# Fitting a nanobody to a cyanobacterial DUF3143 protein

How do you grip a surface that mixes exposed backbone, hydrophobic side chains and charges? Each polar group you bury gives up water and needs a new partner, while each hydrophobic group needs a neighbour of matching shape. That is the problem posed by our target, a DUF3143 domain-containing protein from Cyanobacteriota.

The target sequence, possibly one domain of the protein: MAQLTPQSPLYNFPLPEIEAWLKKMGCDQNPQELNCWYVKKGNWEAEITLDIEDICVSYLNAGADGSDIKRAFPYSLSRQDIEDAVFSGP

The starting nanobody: DVQLVESGGGLVQPGGSLRLSCAASGFTFSSYNMGWFRQAPGKEREFIGGIFRGGGSAYYAVSVKGRFTISRDNSKNTLYLQMNSLRPEDTAVYYCAAKKSNLTFREESIDYWGQGTLVTVSS

A model of the two together, with the target as the first chain:
């Protein structure tokens, strides 16, 4: 099996490696919903859900009207692309 | 001179489809991540979706996921937005955007903007 790199599509990563990556990025897993994760950075926070077809990211209260900004990233994106797009904030 | 020129906007009935194009010139298109934004009357401009340079996968706002598809043709320097199952709330001016950085498509991080094309979804 080829060595996984940050440029490998996320669907090539086993779930434990995705979870380790989320922990490394500062995310906390929801103990009541294991596919749901939370991250707080200096001026933004988000809920990250590992859905069947994509990663759904909800940036809490990030909209101008106080609403959440929600985005979906397919697992065909590389781990690095998702990391860059998600963790730079809303 | 950098230009992003959107076309394909118009009037369409609910449930209909439209395909928008964005023709790019004045920069190396294949080196840029591309995206679509829209602005409804009286509202803030909102991100619709983006596509990474090199013709990679696209990602979307949840509100349009499954209905809208972004693609690009680097040989024609053109970005596309296929809009299906259109609803009245999709009525907006649609803007093409380019940025070189892989960071989130935020308005303040956009290097180039198009002038917009109007889409009206009305019965």
């Amino acid at each position: 099996m080829a060595q996984l790199t940050p440029q490998s599509p996320l669907y090539n990563f086993p779930l434990p490696e995705i979870e380790a990556w989320l922990k490394k990025m500062g995310c906390d897993q929801n103990p009541q919903e294991l596919n749901c994760w939370y991250v707080k950075k200096g001026n933004w926070e988000a809920e990250i859900t590992l859905d069947i077809e994509d990663i759904c990211v909800s940036y809490l209260n990030a909209g101008a009207d106080g609403s959440d900004i929600k985005r979906a990233f397919p697992y065909s994106l590389s781990r690095q692309d998702i990391e860059d797009a998600v963790f730079s904030g809303p | 001179d950098v230009q992003l020129v959107e076309s394909g906007g118009g009037l369409v009935q609910p449930g209909g489809s439209l395909r928008l194009s964005c023709a790019a010139s004045g920069f190396t298109f294949s080196s840029y991540n591309m995206g679509w934004f829209r602005q409804a009357p009286g509202k803030e401009r909102e991100f619709i979706g983006g596509i990474f340079r090199g013709g990679g996968s696209a990602y979307y706002a949840v509100s349009v996921k499954g209905r809208f598809t972004i693609s690009r043709d680097n040989s024609k320097n053109t970005l596309y937005l296929q809009m299906n199952s259109l609803r009245p709330e999709d009525t907006a001016v649609y803007y093409c955007a380019a940025k070189k950085s892989n960071l989130t498509f935020r308005e303040e991080s956009i290097d180039y903007w198009g002038q917009g094309t109007l889409v009206t979804v009305s019965s």

All the structures and binding effects here are computed, and none is measured. Numbering runs sequentially along each chain, without an antibody scheme.

At the start, the binder's framework lies along a target strand, with binder Y60 and V62 making backbone hydrogen bonds to target A72 and K70. Binder K65 forms a salt bridge with target D54, while binder F47 and E44 rest against target R71 and A64. The binder's CDR2 loop covers target F73, L77 and D81, and its CDR3 loop follows the end of a target helix into the tail, from D84 to P90.

Every edit is in the binder. Each mutant is built on the best design so far, which we call the reference, and is compared with it.

## The hydrophobic patch and the helix beside it

We begin with F52→L. The phenylalanine lies against target L77 and D81.

The mutant scores level with the reference, so F52 stays. Leucine keeps the D81 contact, and binder Y59 picks up target L77. In CDR3, L103 loses its packing on target S88, and T104 its hydrogen bond to target G89. Leucine seems an adequate hydrophobic substitute, perhaps with help from Y59.

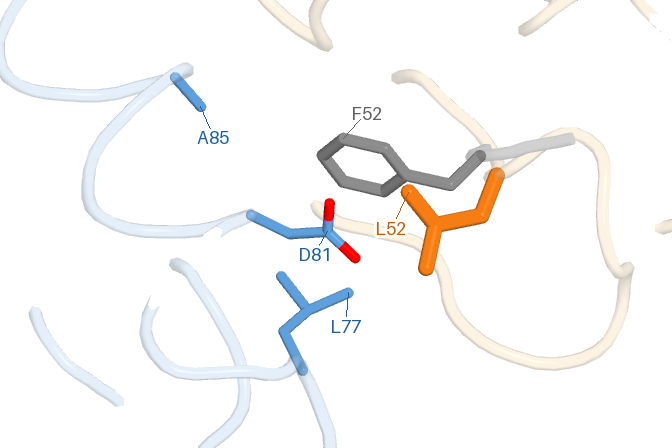
F52→L beside target L77, D81 and A85, with the old side chain gray, the new one orange and target residues blue. In every panel, a dashed line is a polar contact in that particular model; the text follows the consensus of the predictions, so the two can differ.

Now take A58→T/L103→I. The alanine only grazes target P74, and the leucine rests on target S88.

This pair ranks lower and is set aside. It has no reliable bound pose, so we have no new contacts to inspect. Both edits add branching next to the backbone, which may be awkward, but we cannot separate their effects.

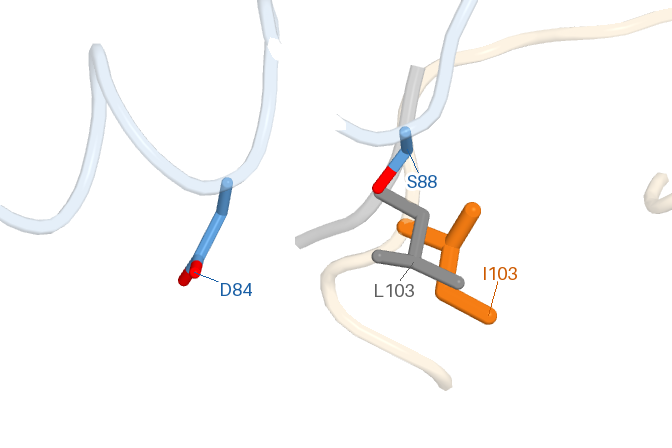
L103→I with target D84 and S88.

In F52→R/L103→Y, we replace the ring on target L77 and D81 along with the leucine on target S88.

The predicted loss is large, and the binder's placement becomes uncertain. Arginine could in principle pair with the aspartate, but a charge beside target L77 may be costly. The tyrosine could also contribute.

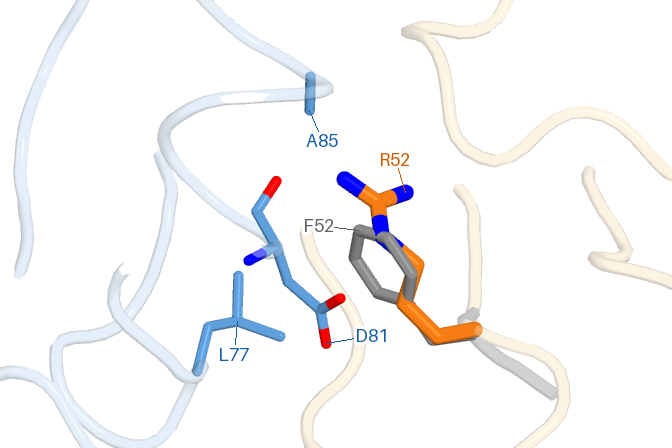
F52→R laid onto the reference pose, near target L77, D81 and A85.

F52→K changes only the ring that meets target L77 and D81.

It scores far below the reference, with no dependable pose. Here the loss belongs to position 52 alone. Presumably the nearby aspartate cannot repay the cost of putting a charge where a hydrophobic group sits.

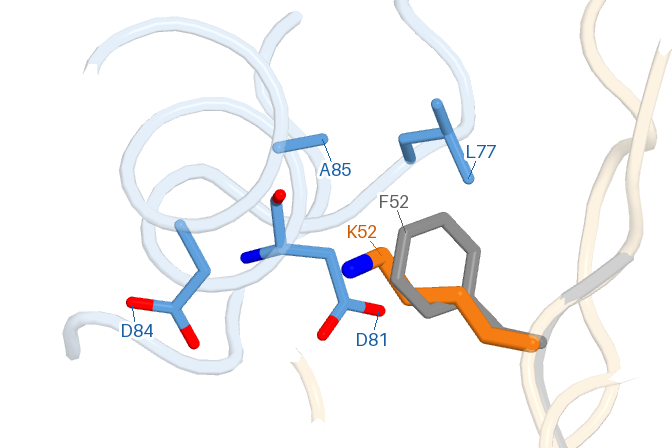
F52→K on the reference pose, with target L77, D81, D84 and A85.

## The target's tail and the flank of CDR2

Over in CDR3, consider T104→L. Threonine hydrogen-bonds to the backbone of target A85 and G89, bonds through its own backbone to target S88, and packs against S88 and G89.

The edit is predicted to weaken binding, and no clear pose emerges. Leucine has no hydroxyl, though without contacts we cannot tell whether lost hydrogen bonds or altered shape matter more.

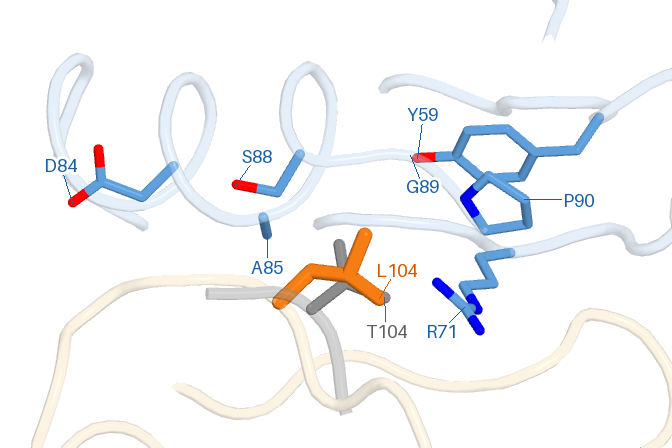
T104→L among target residues including R71, A85, S88 and G89.

A58→F puts an aromatic ring in place of a methyl group, at a residue that just brushes target P74.

This mutant ranks far lower and cannot be placed with confidence. A residue that makes little contact may still have little room, and the ring could disturb how CDR2 sits beside the target strand.

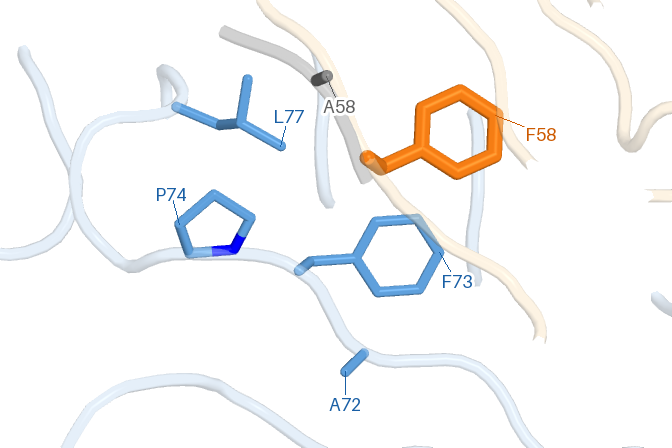
A58→F with target A72, F73, P74 and L77.

With T104→M, a flexible, unbranched chain replaces the threonine that bonds to target A85, S88 and G89.

We get a predicted loss, again without a trustworthy pose. Taken with leucine, it suggests that a long nonpolar chain is a poor match for this spot, which is lined with polar target backbone.

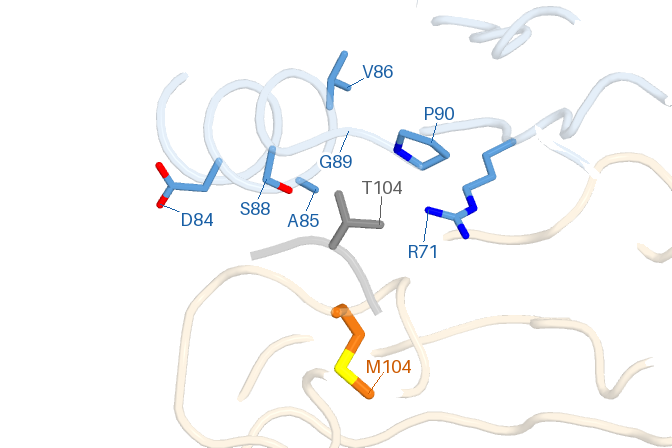
T104→M laid onto the reference pose, near target R71, A85, S88 and G89.

What about F52→G, which removes the side chain lying on target L77 and D81?

It is predicted to weaken binding greatly, and the pose is unresolved. The likely cause is lost hydrophobic packing, perhaps along with a floppier loop. Our reference is still the starting design.

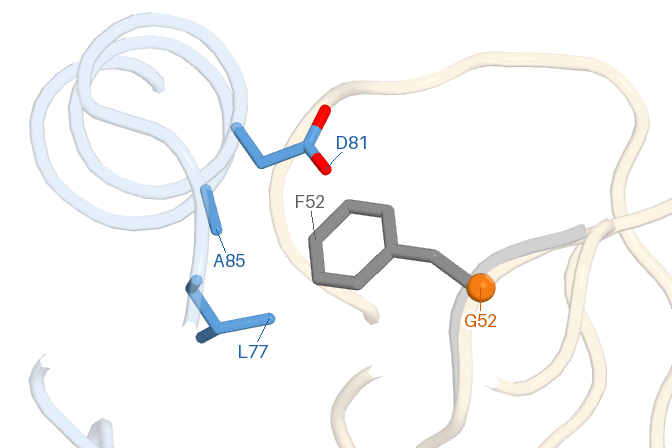
F52→G on the reference pose, beside target L77, D81 and A85.

Next comes T104→A/R106→Q. Threonine holds those hydrogen bonds to target A85, S88 and G89, and arginine leans on target P90.

The mutant scores far above the reference, and both edits are carried forward. A104 retains just the backbone hydrogen bond to target S88. Q106 still meets target P90 and adds a hydrogen bond to the backbone of S88. So the threonine hydroxyl is dispensable in this pairing. Alanine may fit more easily, or glutamine's amide may suit the exposed backbone, but neither edit can claim the credit alone.

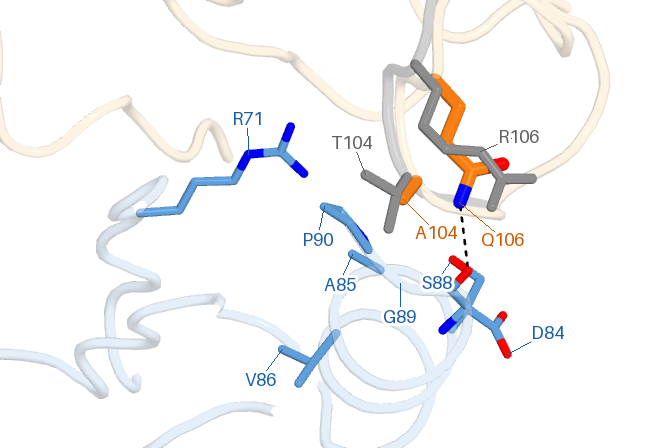
T104→A/R106→Q with target residues including R71, A85, S88, G89 and P90.

## CDR2 and the edges of the site

G54→S adds a small side chain at a CDR2 position that has no consistent contact with the target.

The result is a predicted gain, and S54 joins the reference. The serine makes no lasting target contact either, but binder S57 gains a hydrogen bond to target S76. The effect is plausibly indirect: serine allows fewer backbone shapes than glycine and may settle the loop.

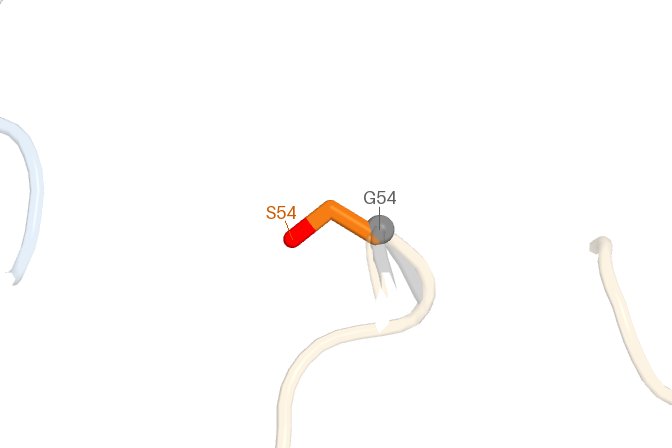
G54→S, with no target residue close enough to be drawn.

F52→E/S57→N changes two residues that touch target L77. The phenylalanine also meets target D81, and the serine now bonds to target S76.

Together they rank far lower, leaving no credible pose. Glutamate would bring a negative charge up to a leucine and an aspartate, a likely mismatch with both, although asparagine's share is unknown.

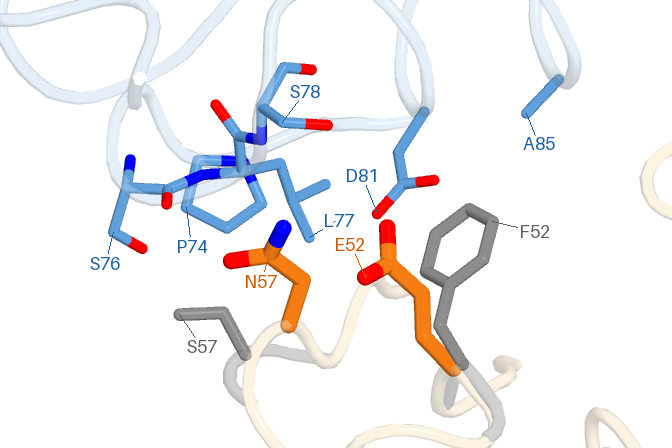
F52→E/S57→N laid onto the reference pose, near target S76, L77 and D81.

L103→S shortens a CDR3 side chain that, in the current reference, packs against target D84 and S88.

The ranking is essentially unchanged, and we keep leucine. Serine only skims target D84, A85 and S88, while binder Q106 picks up packing on target P90. Either the leucine's contacts are worth little, or the adjustment nearby makes up for them.

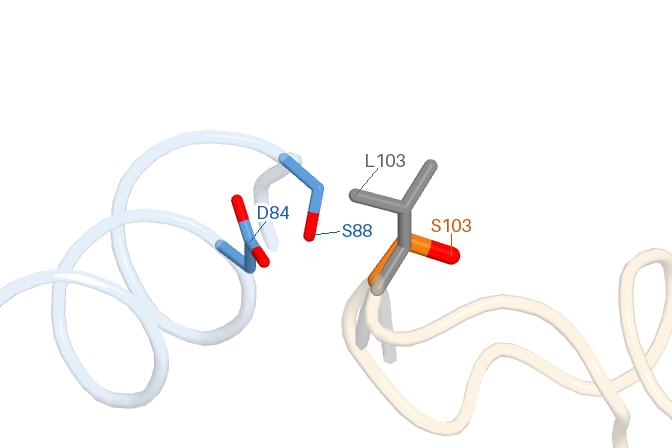
L103→S beside target D84 and S88.

F52→H exchanges one aromatic ring for another over target L77 and D81.

Histidine brings a large predicted loss, with no well-defined pose. Since leucine is tolerated and this more polar ring is not, hydrophobicity appears to count for more here than aromaticity.

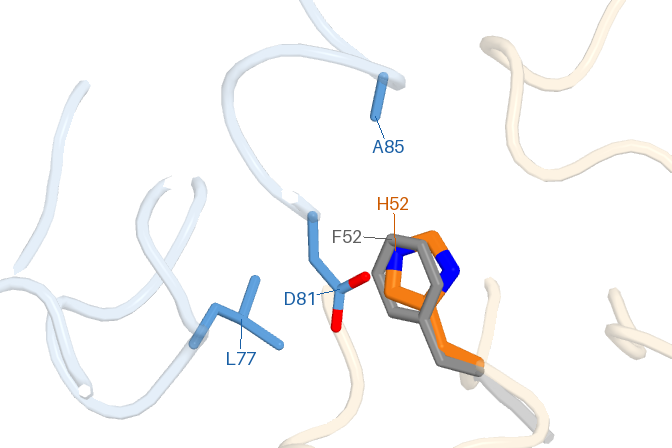
F52→H on the reference pose, with target L77, D81 and A85.

In S57→R, we replace the serine that bonds to target S76 and touches target L77.

This one scores far below the reference. Arginine packs against both target residues, but the hydrogen bond is gone. That may be part of the cost, and holding a bulky, charged group against a leucine probably adds to it.

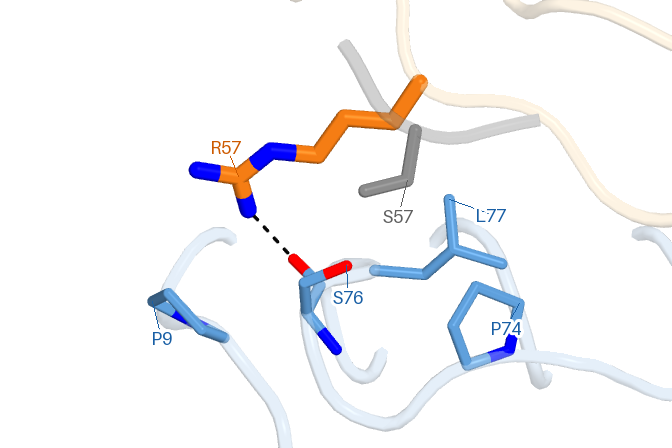
S57→R among target P9, P74, S76 and L77.

## Between the strand and the helix

Y59→F removes the hydroxyl from the binder tyrosine that rests on target F73.

The mutant ranks lower. The ring now reaches both F73 and L77 on the target, yet binder S57 loses its packing on L77, and binder L103 comes away from target D84. The tyrosine shows no hydrogen bond to the target, so the hydroxyl's role is unclear; it may help position the loops.

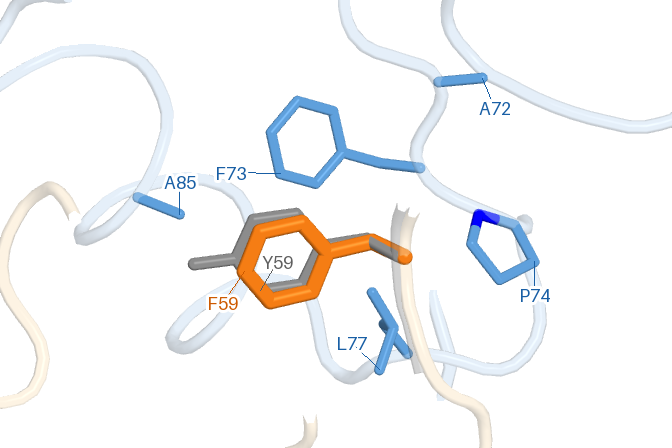
Y59→F with target A72, F73, P74, L77 and A85.

S57→L/A104→H edits both loops. The serine bonds to target S76 and touches L77, while the alanine's backbone bonds to target S88.

We see neither a predicted gain nor a loss, and the reference stands. L57 packs against target S76 and L77 without the hydrogen bond. H104 keeps the backbone bond, hydrogen-bonds to target R71, and lies against R71 and A85. Binder Y59 also reaches target A85, while binder E44 leaves target A64. A gain at one position may offset a loss at the other. Evidently position 104 can house a larger residue, at least one with a polar partner.

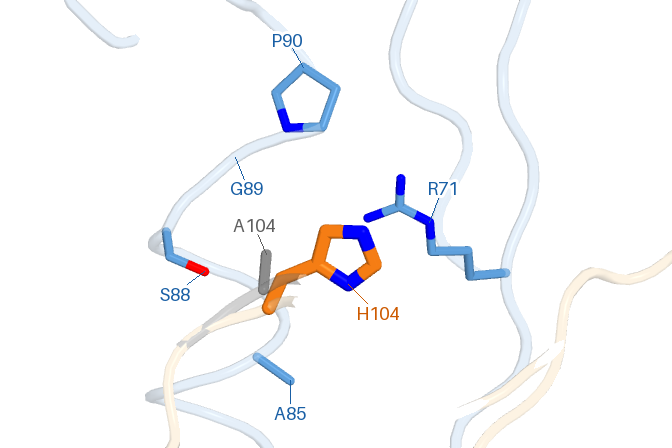
A104→H with target R71, A85, S88, G89 and P90.

Now A104→P, at the alanine whose backbone bonds to target S88.

Proline is predicted to weaken binding sharply. It touches target S88 and G89, but the hydrogen bond disappears. Binder L103 loses target D84 and S88, and binder E44 loses target A64, although binder Q106 gains packing on target P90. Proline has no backbone NH and restricts the chain's shape, either of which could explain the disruption.

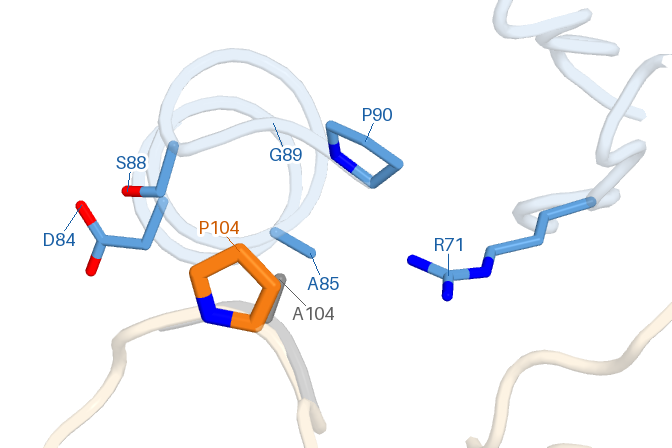
A104→P among target R71, D84, A85, S88, G89 and P90.

F52→I/Y59→L makes two aromatic residues aliphatic. The first covers target L77 and D81, and the second target F73.

The pair scores far below the reference, and its pose is uncertain. Hydrophobic character alone seems insufficient. Isoleucine's branching may fit poorly at 52, position 59 may need its ring, or both may be true.

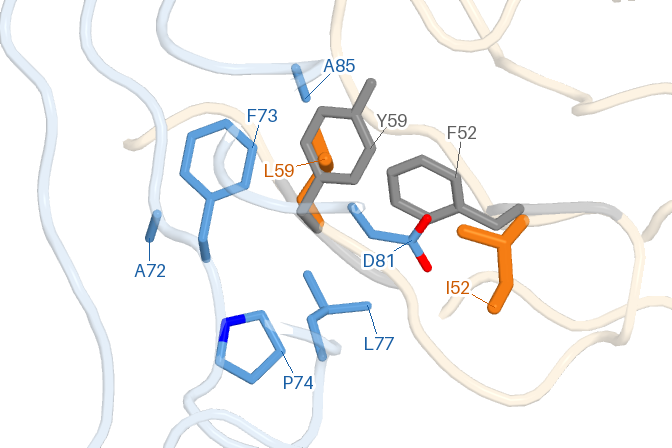
F52→I/Y59→L laid onto the reference pose, near target F73, L77 and D81.

S57→L/A58→T changes two neighbours: the serine on target S76 and L77, and the alanine at the fringe of target P74.

The predicted loss is large, with no convincing pose. Suspicion falls on threonine, since both mutants carrying it rank lower and phenylalanine also fares badly there. But A58→T never appears alone, and H104 may have masked a cost of L57 earlier.

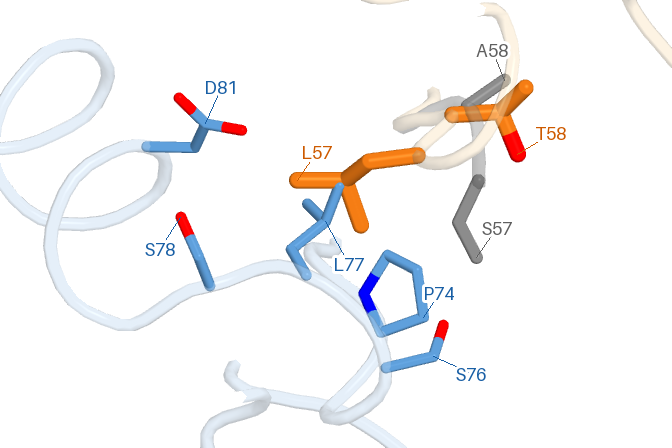
S57→L/A58→T on the reference pose, beside target P74, S76 and L77.

## The interface as a whole

The best design in the series carries G54→S/T104→A/R106→Q. It ranks far higher than the start, and its interface is predicted with confidence.

Its sequence: DVQLVESGGGLVQPGGSLRLSCAASGFTFSSYNMGWFRQAPGKEREFIGGIFRSGGSAYYAVSVKGRFTISRDNSKNTLYLQMNSLRPEDTAVYYCAAKKSNLAFQEESIDYWGQGTLVTVSS

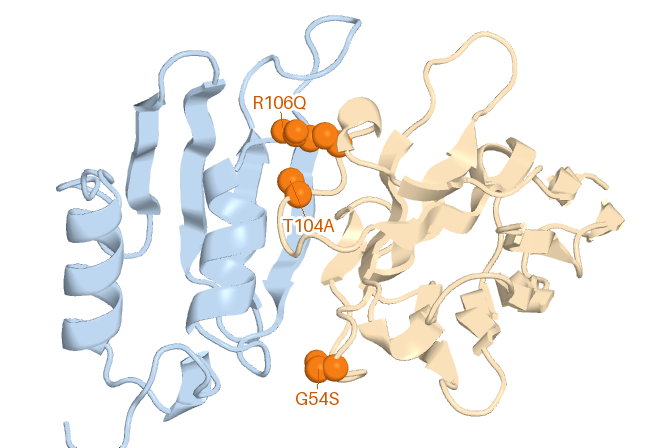
The final complex, with the target pale blue, the binder pale orange and side chains that differ from the start as orange spheres.

So what does this target want from a binder? The modelled interface rests on backbone pairing from binder Y60 and V62 to target A72 and K70, flanked by binder F47 on target R71 and the salt bridge from binder K65 to target D54. No mutant tests those positions.

In the binder's CDR2, the predictions favor phenylalanine or leucine at 52 and tyrosine at 59, over the target's hydrophobic patch. Around them they favor small residues: serine at 54, serine at 57 to bond with target S76, and alanine at 58.

In CDR3, they favor alanine at 104 together with glutamine at 106, which preserves a backbone bond to target S88 and offers an amide to the backbone of target S88 and P90. Binder position 103 accepts leucine or serine.

The predictions argue against charge, histidine or glycine at binder position 52, arginine at 57, bulk at 58 and removal of the hydroxyl at 59. At 104, they disfavor long nonpolar chains and, above all, proline.